# Side-chain changes in a nanobody modelled against a YolD-like protein

A glutamate on a helix, approached by a serine, a lysine and an arginine of the starting nanobody, is the most distinctive residue of this site on a YolD-like family protein from Lysinibacillus. None of these nanobodies was made or assayed, and all structures and binding effects are computed.

Target sequence: MFLFKGEMNGTMAMLQLKKVHLERDEFELEEIAYALSEAKEEGKIKVFIVHQQQEPLTGMVMKMDANTKLIHIQNEAGDVYKVHFLDILEVLSAE

Starting nanobody: QVQLVETGGGLVQAGGSLRLSCVASGGTENLFSMGWFRQAPGKERDFVAGILLIIGYTYYQDSVKGRFTISRDNAKNTVYLQMNSLKPEDTAVYYCKARERGSRGRPILSAVWGRGTLVTVSS

Structure prediction before any mutation:
């Protein structure tokens, strides 16, 4: 599992990590993709459970990049995390 | 109301290839995902391959990985299933499935299915 960090003001360094992606059935993949798309369209802050991360990621979906399969999530501090679609396990309401 | 029409089924020898097409029509701008399922006689309908259109992600049942490829032609609202190295156990009716995005705050819509196209792989 990898968590990619964007190179934006107030953000973290880009990490090059060995990628390990969970395999899920077609229903689970469809539901996660839909939840991400909905979160982006609504512009709402969500809580993301990320594979092999102990802490949830809280933020807004800024982009779903079809070329890289990375989901760009910006937290309240303005940091941008680039998370592979397969590494997002759950999309939860922030409140 | 999205409607799906499958074509390309037929009889083929083991080791052969077929390409299935699924053409979507009728309100296709909200298509969210498309995929292929198959049903052999006396069995449940099983997932074969899918594509999540918004993120461009393709995924496959383990038994077809490396042999089958799902792809799309955005200009024609068409999804293809290229089936190579066919085996007798691939014999089935192949169904195209699609799902549409719902309105804001609503769940993803129920799946729409095509009529199916028969693929027979002889020994």
């Amino acid at each position: 599992m990898f968590l990619f960090k964007g190179e934006m003001n107030g953000t973290m360094a880009m990490l090059q990590l060995k990628k390990v992606h969970l395999e899920r059935d077609e229903f689970e993949l469809e539901e996660i993709a839909y939840a991400l798309s909905e979160a982006k369209e609504e512009g709402k802050i969500k809580v993301f459970i990320v594979h092999q991360q102990q802490e949830p990621l809280t933020g807004m979906v800024m982009k779903m990049d079809a070329n890289t399969k990375l989901i760009h999530i910006q937290n309240e501090a303005g940091d941008v995390y680039k998370v592979h679609f397969l590494d997002i396990l759950e999309v939860l309401s922030a409140e | 109301q999205v409607q799906l029409v499958e074509t390309g089924g037929g009889l083929v020898q083991a080791g052969g290839s077929l390409r299935l097409s699924c053409v979507a029509s009728g309100g296709t701008e909200n298509l969210f995902s498309m995929g292929w399922f198959r049903q052999a006689p006396g069995k449940e309908r099983d997932f074969v391959a899918g594509i999540l259109l918004i993120i461009g992600y393709t995924y496959y049942q383990d038994s077809v990985k490396g042999r089958f490829t799902i792809s799309r032609d955005n200009a024609k609202n068409t999804v293809y299933l290229q089936m190579n190295s066919l085996k007798p156990e691939d014999t089935a009716v192949y169904y195209c499935k699609a799902r549409e995005r719902g309105s804001r705050g609503r769940p993803i819509l129920s799946a729409v299915w095509g009529r199916g196209t028969l693929v027979t792989v002889s020994s």

Numbering is sequential along each chain, without an antibody scheme. The glutamate is target E30. Each design was compared with the working design, the best one up to that point.

## 1. K97→Q

K97→Q, in CDR3, gave a predicted loss and was discarded. The lysine had formed a salt bridge with target E30, and the mutant could not be placed reliably. Glutamine can hydrogen bond but has no charge, which probably matters beside this acidic helix.

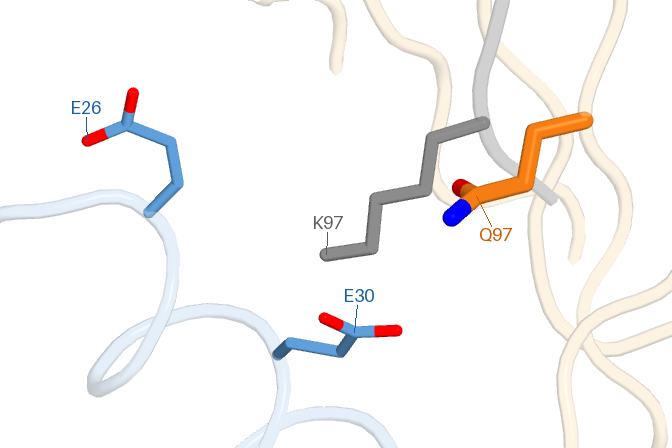
Binder K97→Q near target E26 and E30, with the old side chain in gray, the new one in orange and target residues in blue. Each close-up shows one of several predicted models, with close polar atoms joined by dashes; the text counts only contacts that most of the models share.

## 2. F32→Y

Predicted affinity decreased sharply with F32→Y in CDR1, so phenylalanine stayed. Its ring had rested against target E30, A33 and Y34. The mutant's position was uncertain, but the added hydroxyl may have been hard to accommodate against the helix.

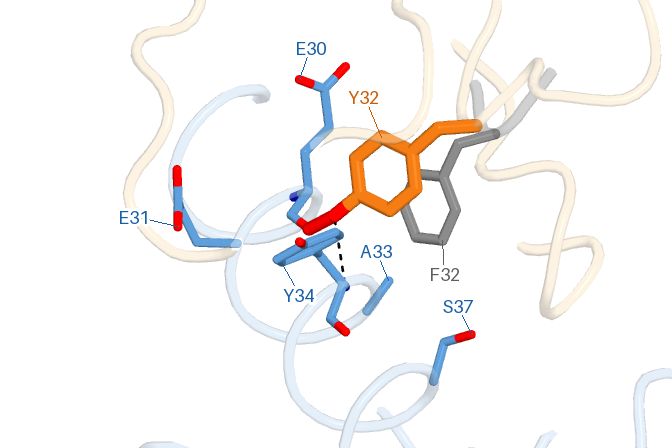
Binder F32→Y with target E30, A33 and Y34.

## 3. R99→Y

R99→Y, in CDR3, was predicted to impair binding severely and was dropped. The arginine had paired with target E30, whereas the tyrosine variant gave no dependable complex. A rigid aromatic ring may be a poor fit among the nearby carboxylates.

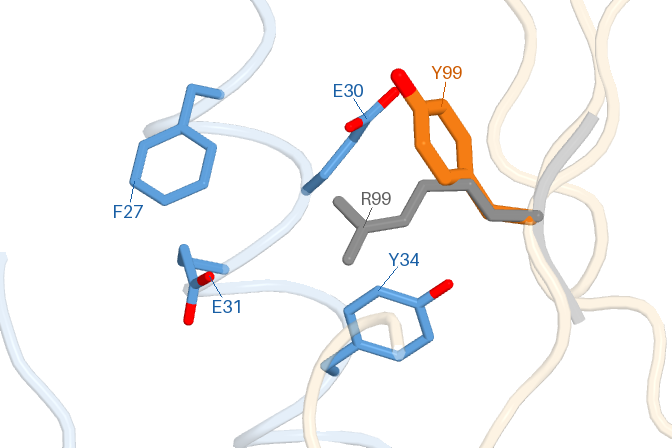
Binder R99→Y with target F27, E30, E31 and Y34.

## 4. Y57→F and P107→G

Y57→F in CDR2 and P107→G in CDR3 produced a predicted gain, and both entered the working design. F57 touched target K69, F85 and L86 just as the tyrosine had, suggesting that the hydroxyl was dispensable. Proline had only grazed target Y34, while the more flexible G107 made a backbone hydrogen bond to it. Binder G102 lost its own bond to Y34, and binder I108 reached target E30. Neither mutation was tried alone, so the gain belongs to the pair.

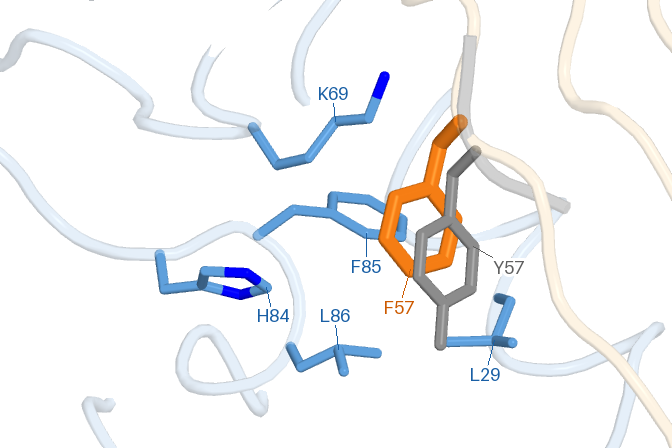
Binder Y57→F with target K69, F85 and L86.

## 5. S33→G and F57→G

A large predicted loss followed S33→G in CDR1 with F57→G in CDR2, and the pair was rejected. Serine had hydrogen bonded to target E30, and phenylalanine had covered target K69, F85 and L86. With both side chains gone, no clear binding mode emerged. Either removal could have been responsible.

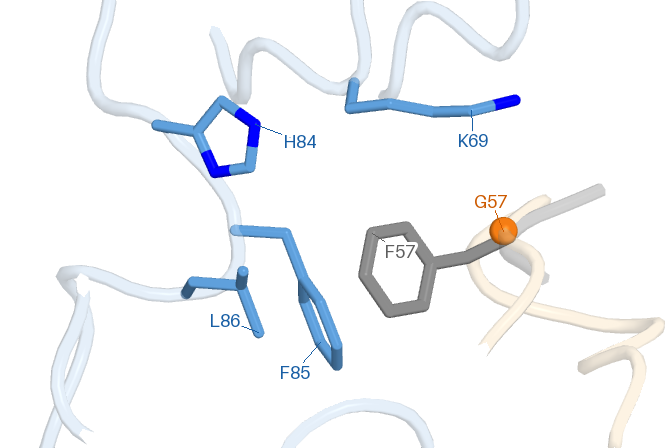
Binder F57→G with target K69, F85 and L86, the variant superimposed on the earlier design's pose.

## 6. I55→L

Predicted affinity increased with I55→L in CDR2, which was carried forward. In the working design, isoleucine had touched only target M64. Leucine also reached target I71 and F85 and made a backbone hydrogen bond to K69, while binder L52 gained contact with target A33. Branching one carbon farther from the backbone apparently suited this hydrophobic patch.

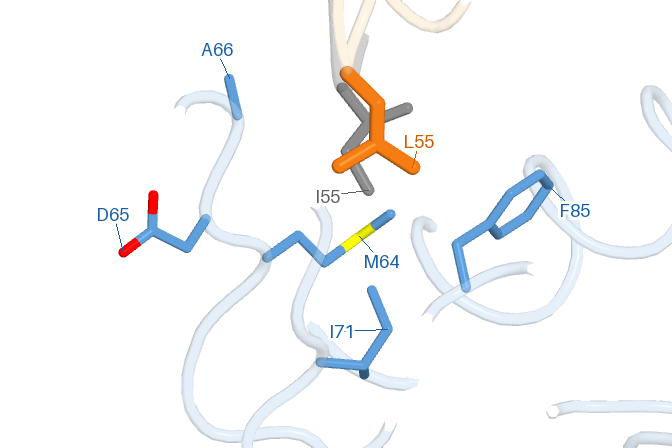
Binder I55→L with target M64, I71 and F85.

## 7. L52→M

L52→M, also in CDR2, caused a large predicted loss and was not kept. Leucine had sat among target L29, E30, A33 and F85, and the mutant had no trustworthy placement. Methionine is hydrophobic too, but its longer, unbranched chain may fit this space less well.

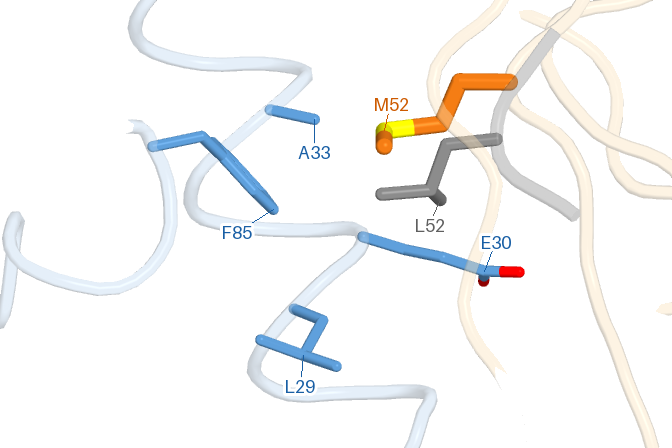
Binder L52→M with target L29, E30, A33 and F85.

## 8. F32→I and S33→A

The CDR1 pair F32→I and S33→A was predicted to impair binding and was set aside. I32 still touched target Y34 but no longer A33. Alanine stayed against target E30 but, lacking a hydroxyl, could not hydrogen bond to it. Binder Y59 gained a bond to E30, while binder I108 left that residue and binder G56 lost its backbone bond to target K69. This design alone could not separate the two mutations.

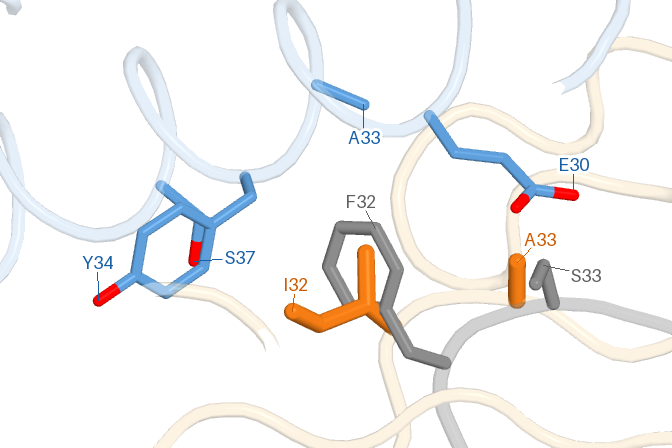
Binder F32→I and S33→A with target E30, A33 and Y34.

## 9. L52→I

L52→I, in CDR2, yielded a predicted gain and joined the working design. Isoleucine retained target L29, A33 and F85 but lost leucine's contact with E30. The contacts did not account for the gain, although a compact, β-branched side chain may sit more comfortably here.

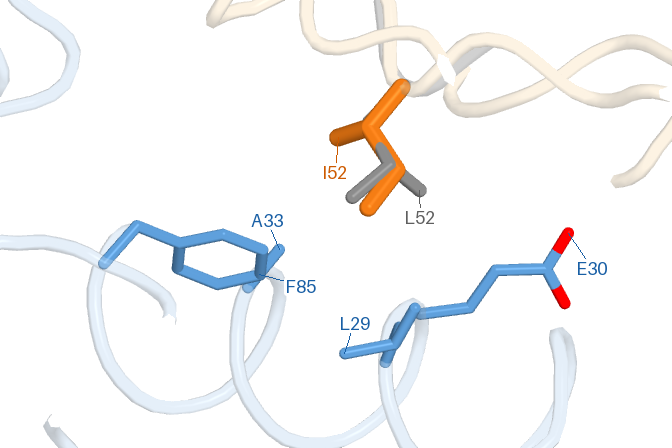
Binder L52→I with target L29, E30, A33 and F85.

## 10. F32→I

Alone, F32→I left predicted affinity essentially unchanged and was not adopted. The CDR1 residue again kept target Y34 and lost A33. Binder R99 lay more closely against target E30, and binder I108 left target E31. An aromatic ring thus seemed unnecessary. This pointed to S33→A as the likelier cause of the loss in design 8, although the backgrounds differed at position 52.

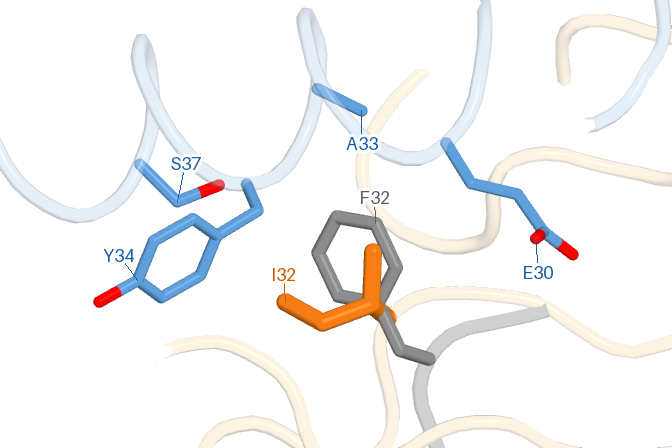
Binder F32→I with target A33 and Y34.

## 11. L55→R and R99→Q

Combining L55→R in CDR2 with R99→Q in CDR3 was predicted to impair binding greatly, and neither was retained. Leucine had contacted target M64, I71 and F85. Arginine had lain against target F27 and formed salt bridges with E30 and E31. The resulting complex was too uncertain to interpret, and either adding a charge at the hydrophobic patch or removing one at the helix could have contributed.

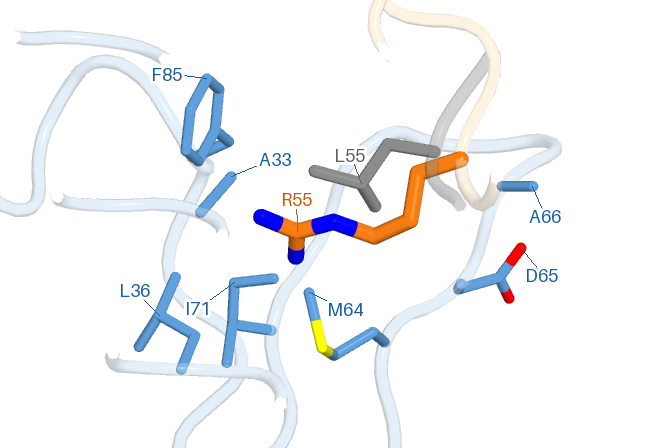
Binder L55→R with target M64, I71 and F85, the variant superimposed on the earlier design's pose.

## 12. I52→W and R101→N

With I52→W in CDR2 and R101→N in CDR3, predicted affinity decreased steeply, and the working design stood. Isoleucine had fitted among target L29, A33 and F85. Arginine had touched target Y34, hydrogen bonded to S37 and paired with E41. The mutant could not be positioned with confidence. Tryptophan may have been too bulky, or asparagine too short and neutral to replace those contacts.

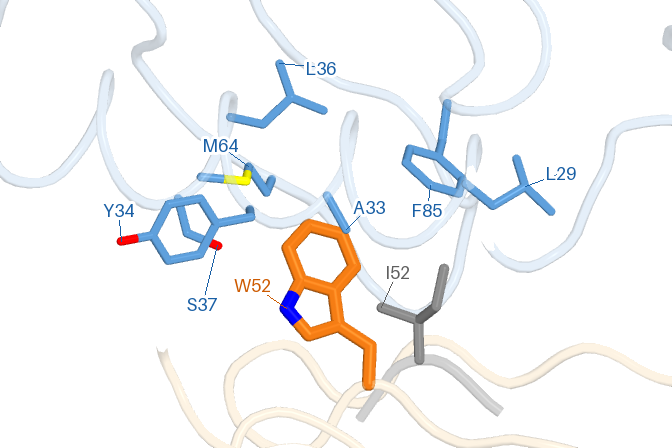
Binder I52→W with target L29, A33 and F85.

## 13. F32→L

F32→L, in CDR1, made no appreciable predicted difference, so phenylalanine remained. Leucine kept target A33 and Y34 and added E30. Binder R99 gained nonpolar contact with E30 but lost target F27 and its salt bridge to E31, and binder I52 left target L29. Position 32 appeared to accept several fully nonpolar side chains.

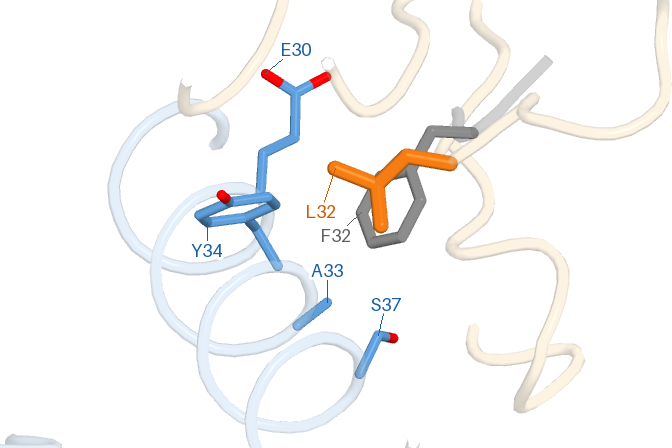
Binder F32→L with target E30, A33 and Y34.

## 14. I54→Y and F57→W

The CDR2 mutations I54→Y and F57→W gave a large predicted loss and were discarded. Y54 lost isoleucine's contact with target M64 and found no stable replacement. W57 kept target K69 and F85, left L86, reached M64, A66 and I71, and hydrogen bonded to the D65 backbone. Binder T58 gained bonds to K69, but binder L55 lost its bond there, and binder I52 left target L29 and F85. The larger rings, singly or together, probably disturbed the fit of the loop.

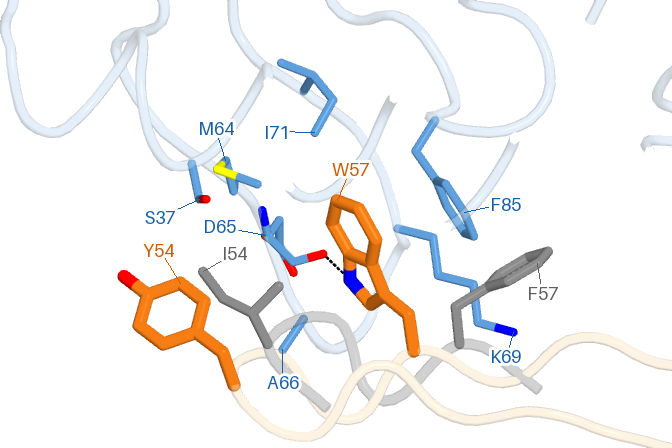
Binder F57→W and I54→Y with target M64, D65, A66, K69, I71 and F85.

## 15. K97→R and R99→N

Predicted binding held roughly level with K97→R and R99→N in CDR3, and the pair was not taken up. Lysine had bridged target E26 and E30, while R97 bridged only E30. N99 hydrogen bonded to E30 in place of arginine's salt bridges to E30 and E31 and its contact with F27. Binder Y59 gained a bond to E30 and binder F32 reached target S37, though binder S33, F37 and I52 each lost a contact. Charge at position 99 therefore seemed dispensable, at least with arginine at 97.

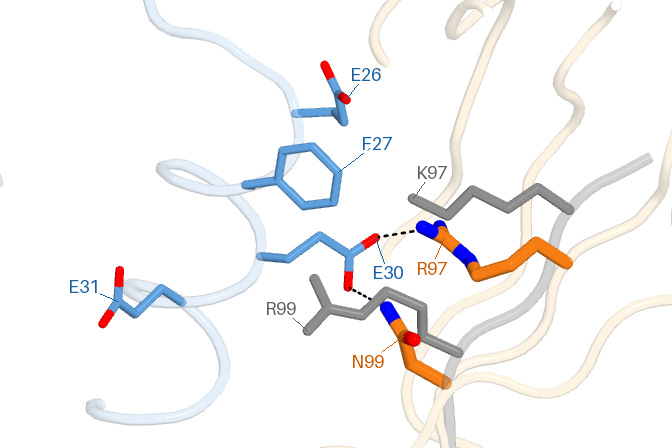
Binder R99→N and K97→R with target E26, F27, E30 and E31.

## 16. F57→R

F57→R, in CDR2, led to a large predicted loss and was rejected. The ring had lain against target K69, F85 and L86, but the nanobody now bound in another pose, with arginine only brushing target E30. A positive charge was probably unsuited to a largely nonpolar surface bordered by a lysine.

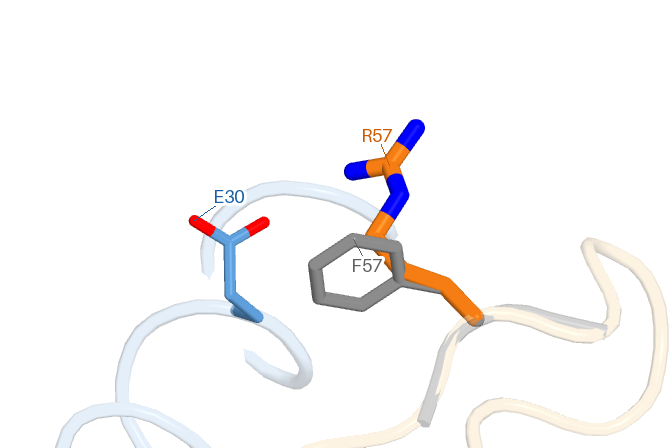
Binder F57→R with target E30, the old binder superimposed on the new pose.

## 17. E29→S and G56→D

E29→S in CDR1 and G56→D in CDR2 were predicted to improve binding, and both were kept. Binder position 29 had no persistent target contact before or after, and D56 preserved glycine's backbone hydrogen bond to target K69. Binder Y59 gained a bond to target E30, and binder L109 met target Y34. Binder K97 and I108 lost their E30 contacts, and binder G107 its bond to Y34. These shifts did not clearly explain the gain. Removing a negative charge facing an acidic target, or adding one near K69, may have helped.

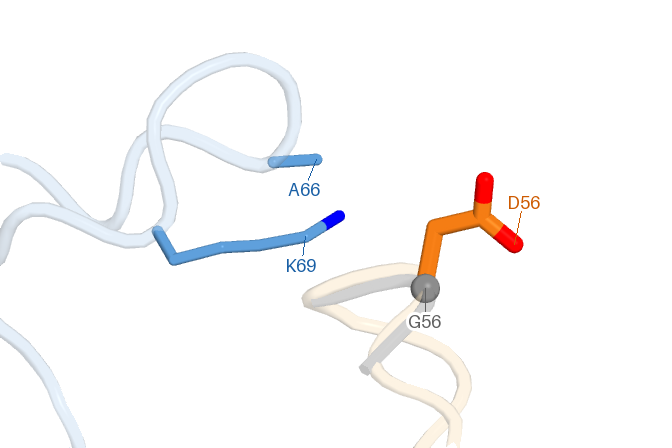
Binder G56→D with target A66 and K69.

## 18. L55→K

Predicted affinity decreased markedly with L55→K in CDR2, and leucine was retained. It had contacted target M64, I71 and F85, with a backbone bond to K69. The mutant adopted a different pose, with its lysine against target Y34. The cost of burying a charge in the hydrophobic patch was a likely cause, consistent with design 11.

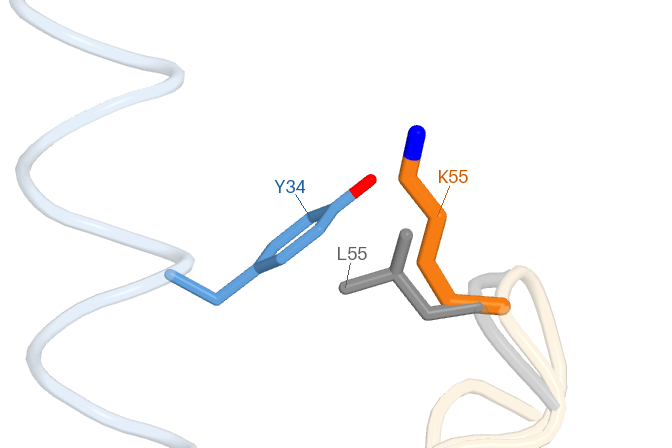
Binder L55→K with target Y34, the old binder superimposed on the new pose.

## The final design and what the target favors

Design 17 was the best overall, with a confidently modelled interface and a large predicted gain over the start. It carried E29→S, L52→I, I55→L, G56→D, Y57→F and P107→G.

Final nanobody: QVQLVETGGGLVQAGGSLRLSCVASGGTSNLFSMGWFRQAPGKERDFVAGIILILDFTYYQDSVKGRFTISRDNAKNTVYLQMNSLKPEDTAVYYCKARERGSRGRGILSAVWGRGTLVTVSS

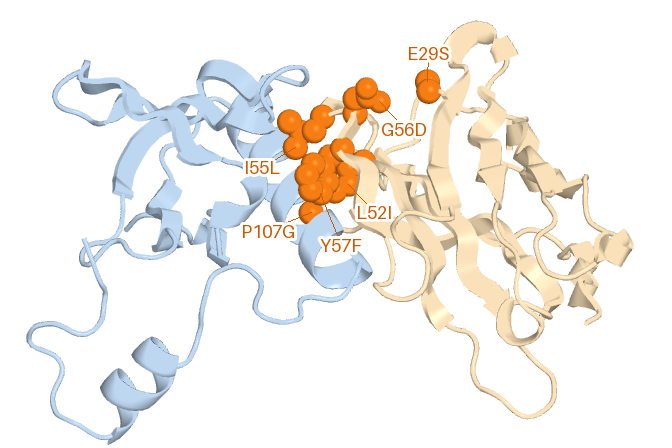
The whole final complex, with the target in pale blue, the binder in pale orange and side chains that differ from the start as orange spheres.

At the hydrophobic surface around target A33, M64, I71, F85 and L86, the predictions favor closely fitting nonpolar side chains in CDR2: isoleucine at 52, leucine at 55 and phenylalanine at 57, with isoleucine retained at 54. They disfavor methionine at 52 and positive charge at 55 or 57. Larger rings in this loop also fared badly, though only in paired mutations.

At the acidic helix bearing target E26, E30 and E31, they favor a positive residue at binder 97 and probably serine at 33, which joins binder Y59 in hydrogen bonding to E30. Position 99 suits arginine, or asparagine alongside R97, but not tyrosine. Framework F37 and F47 rest against target E26, and CDR3 R101 and L109 against target Y34. Beside that tyrosine, the predictions accept phenylalanine, leucine or isoleucine at binder 32, but advise against adding a hydroxyl to the ring.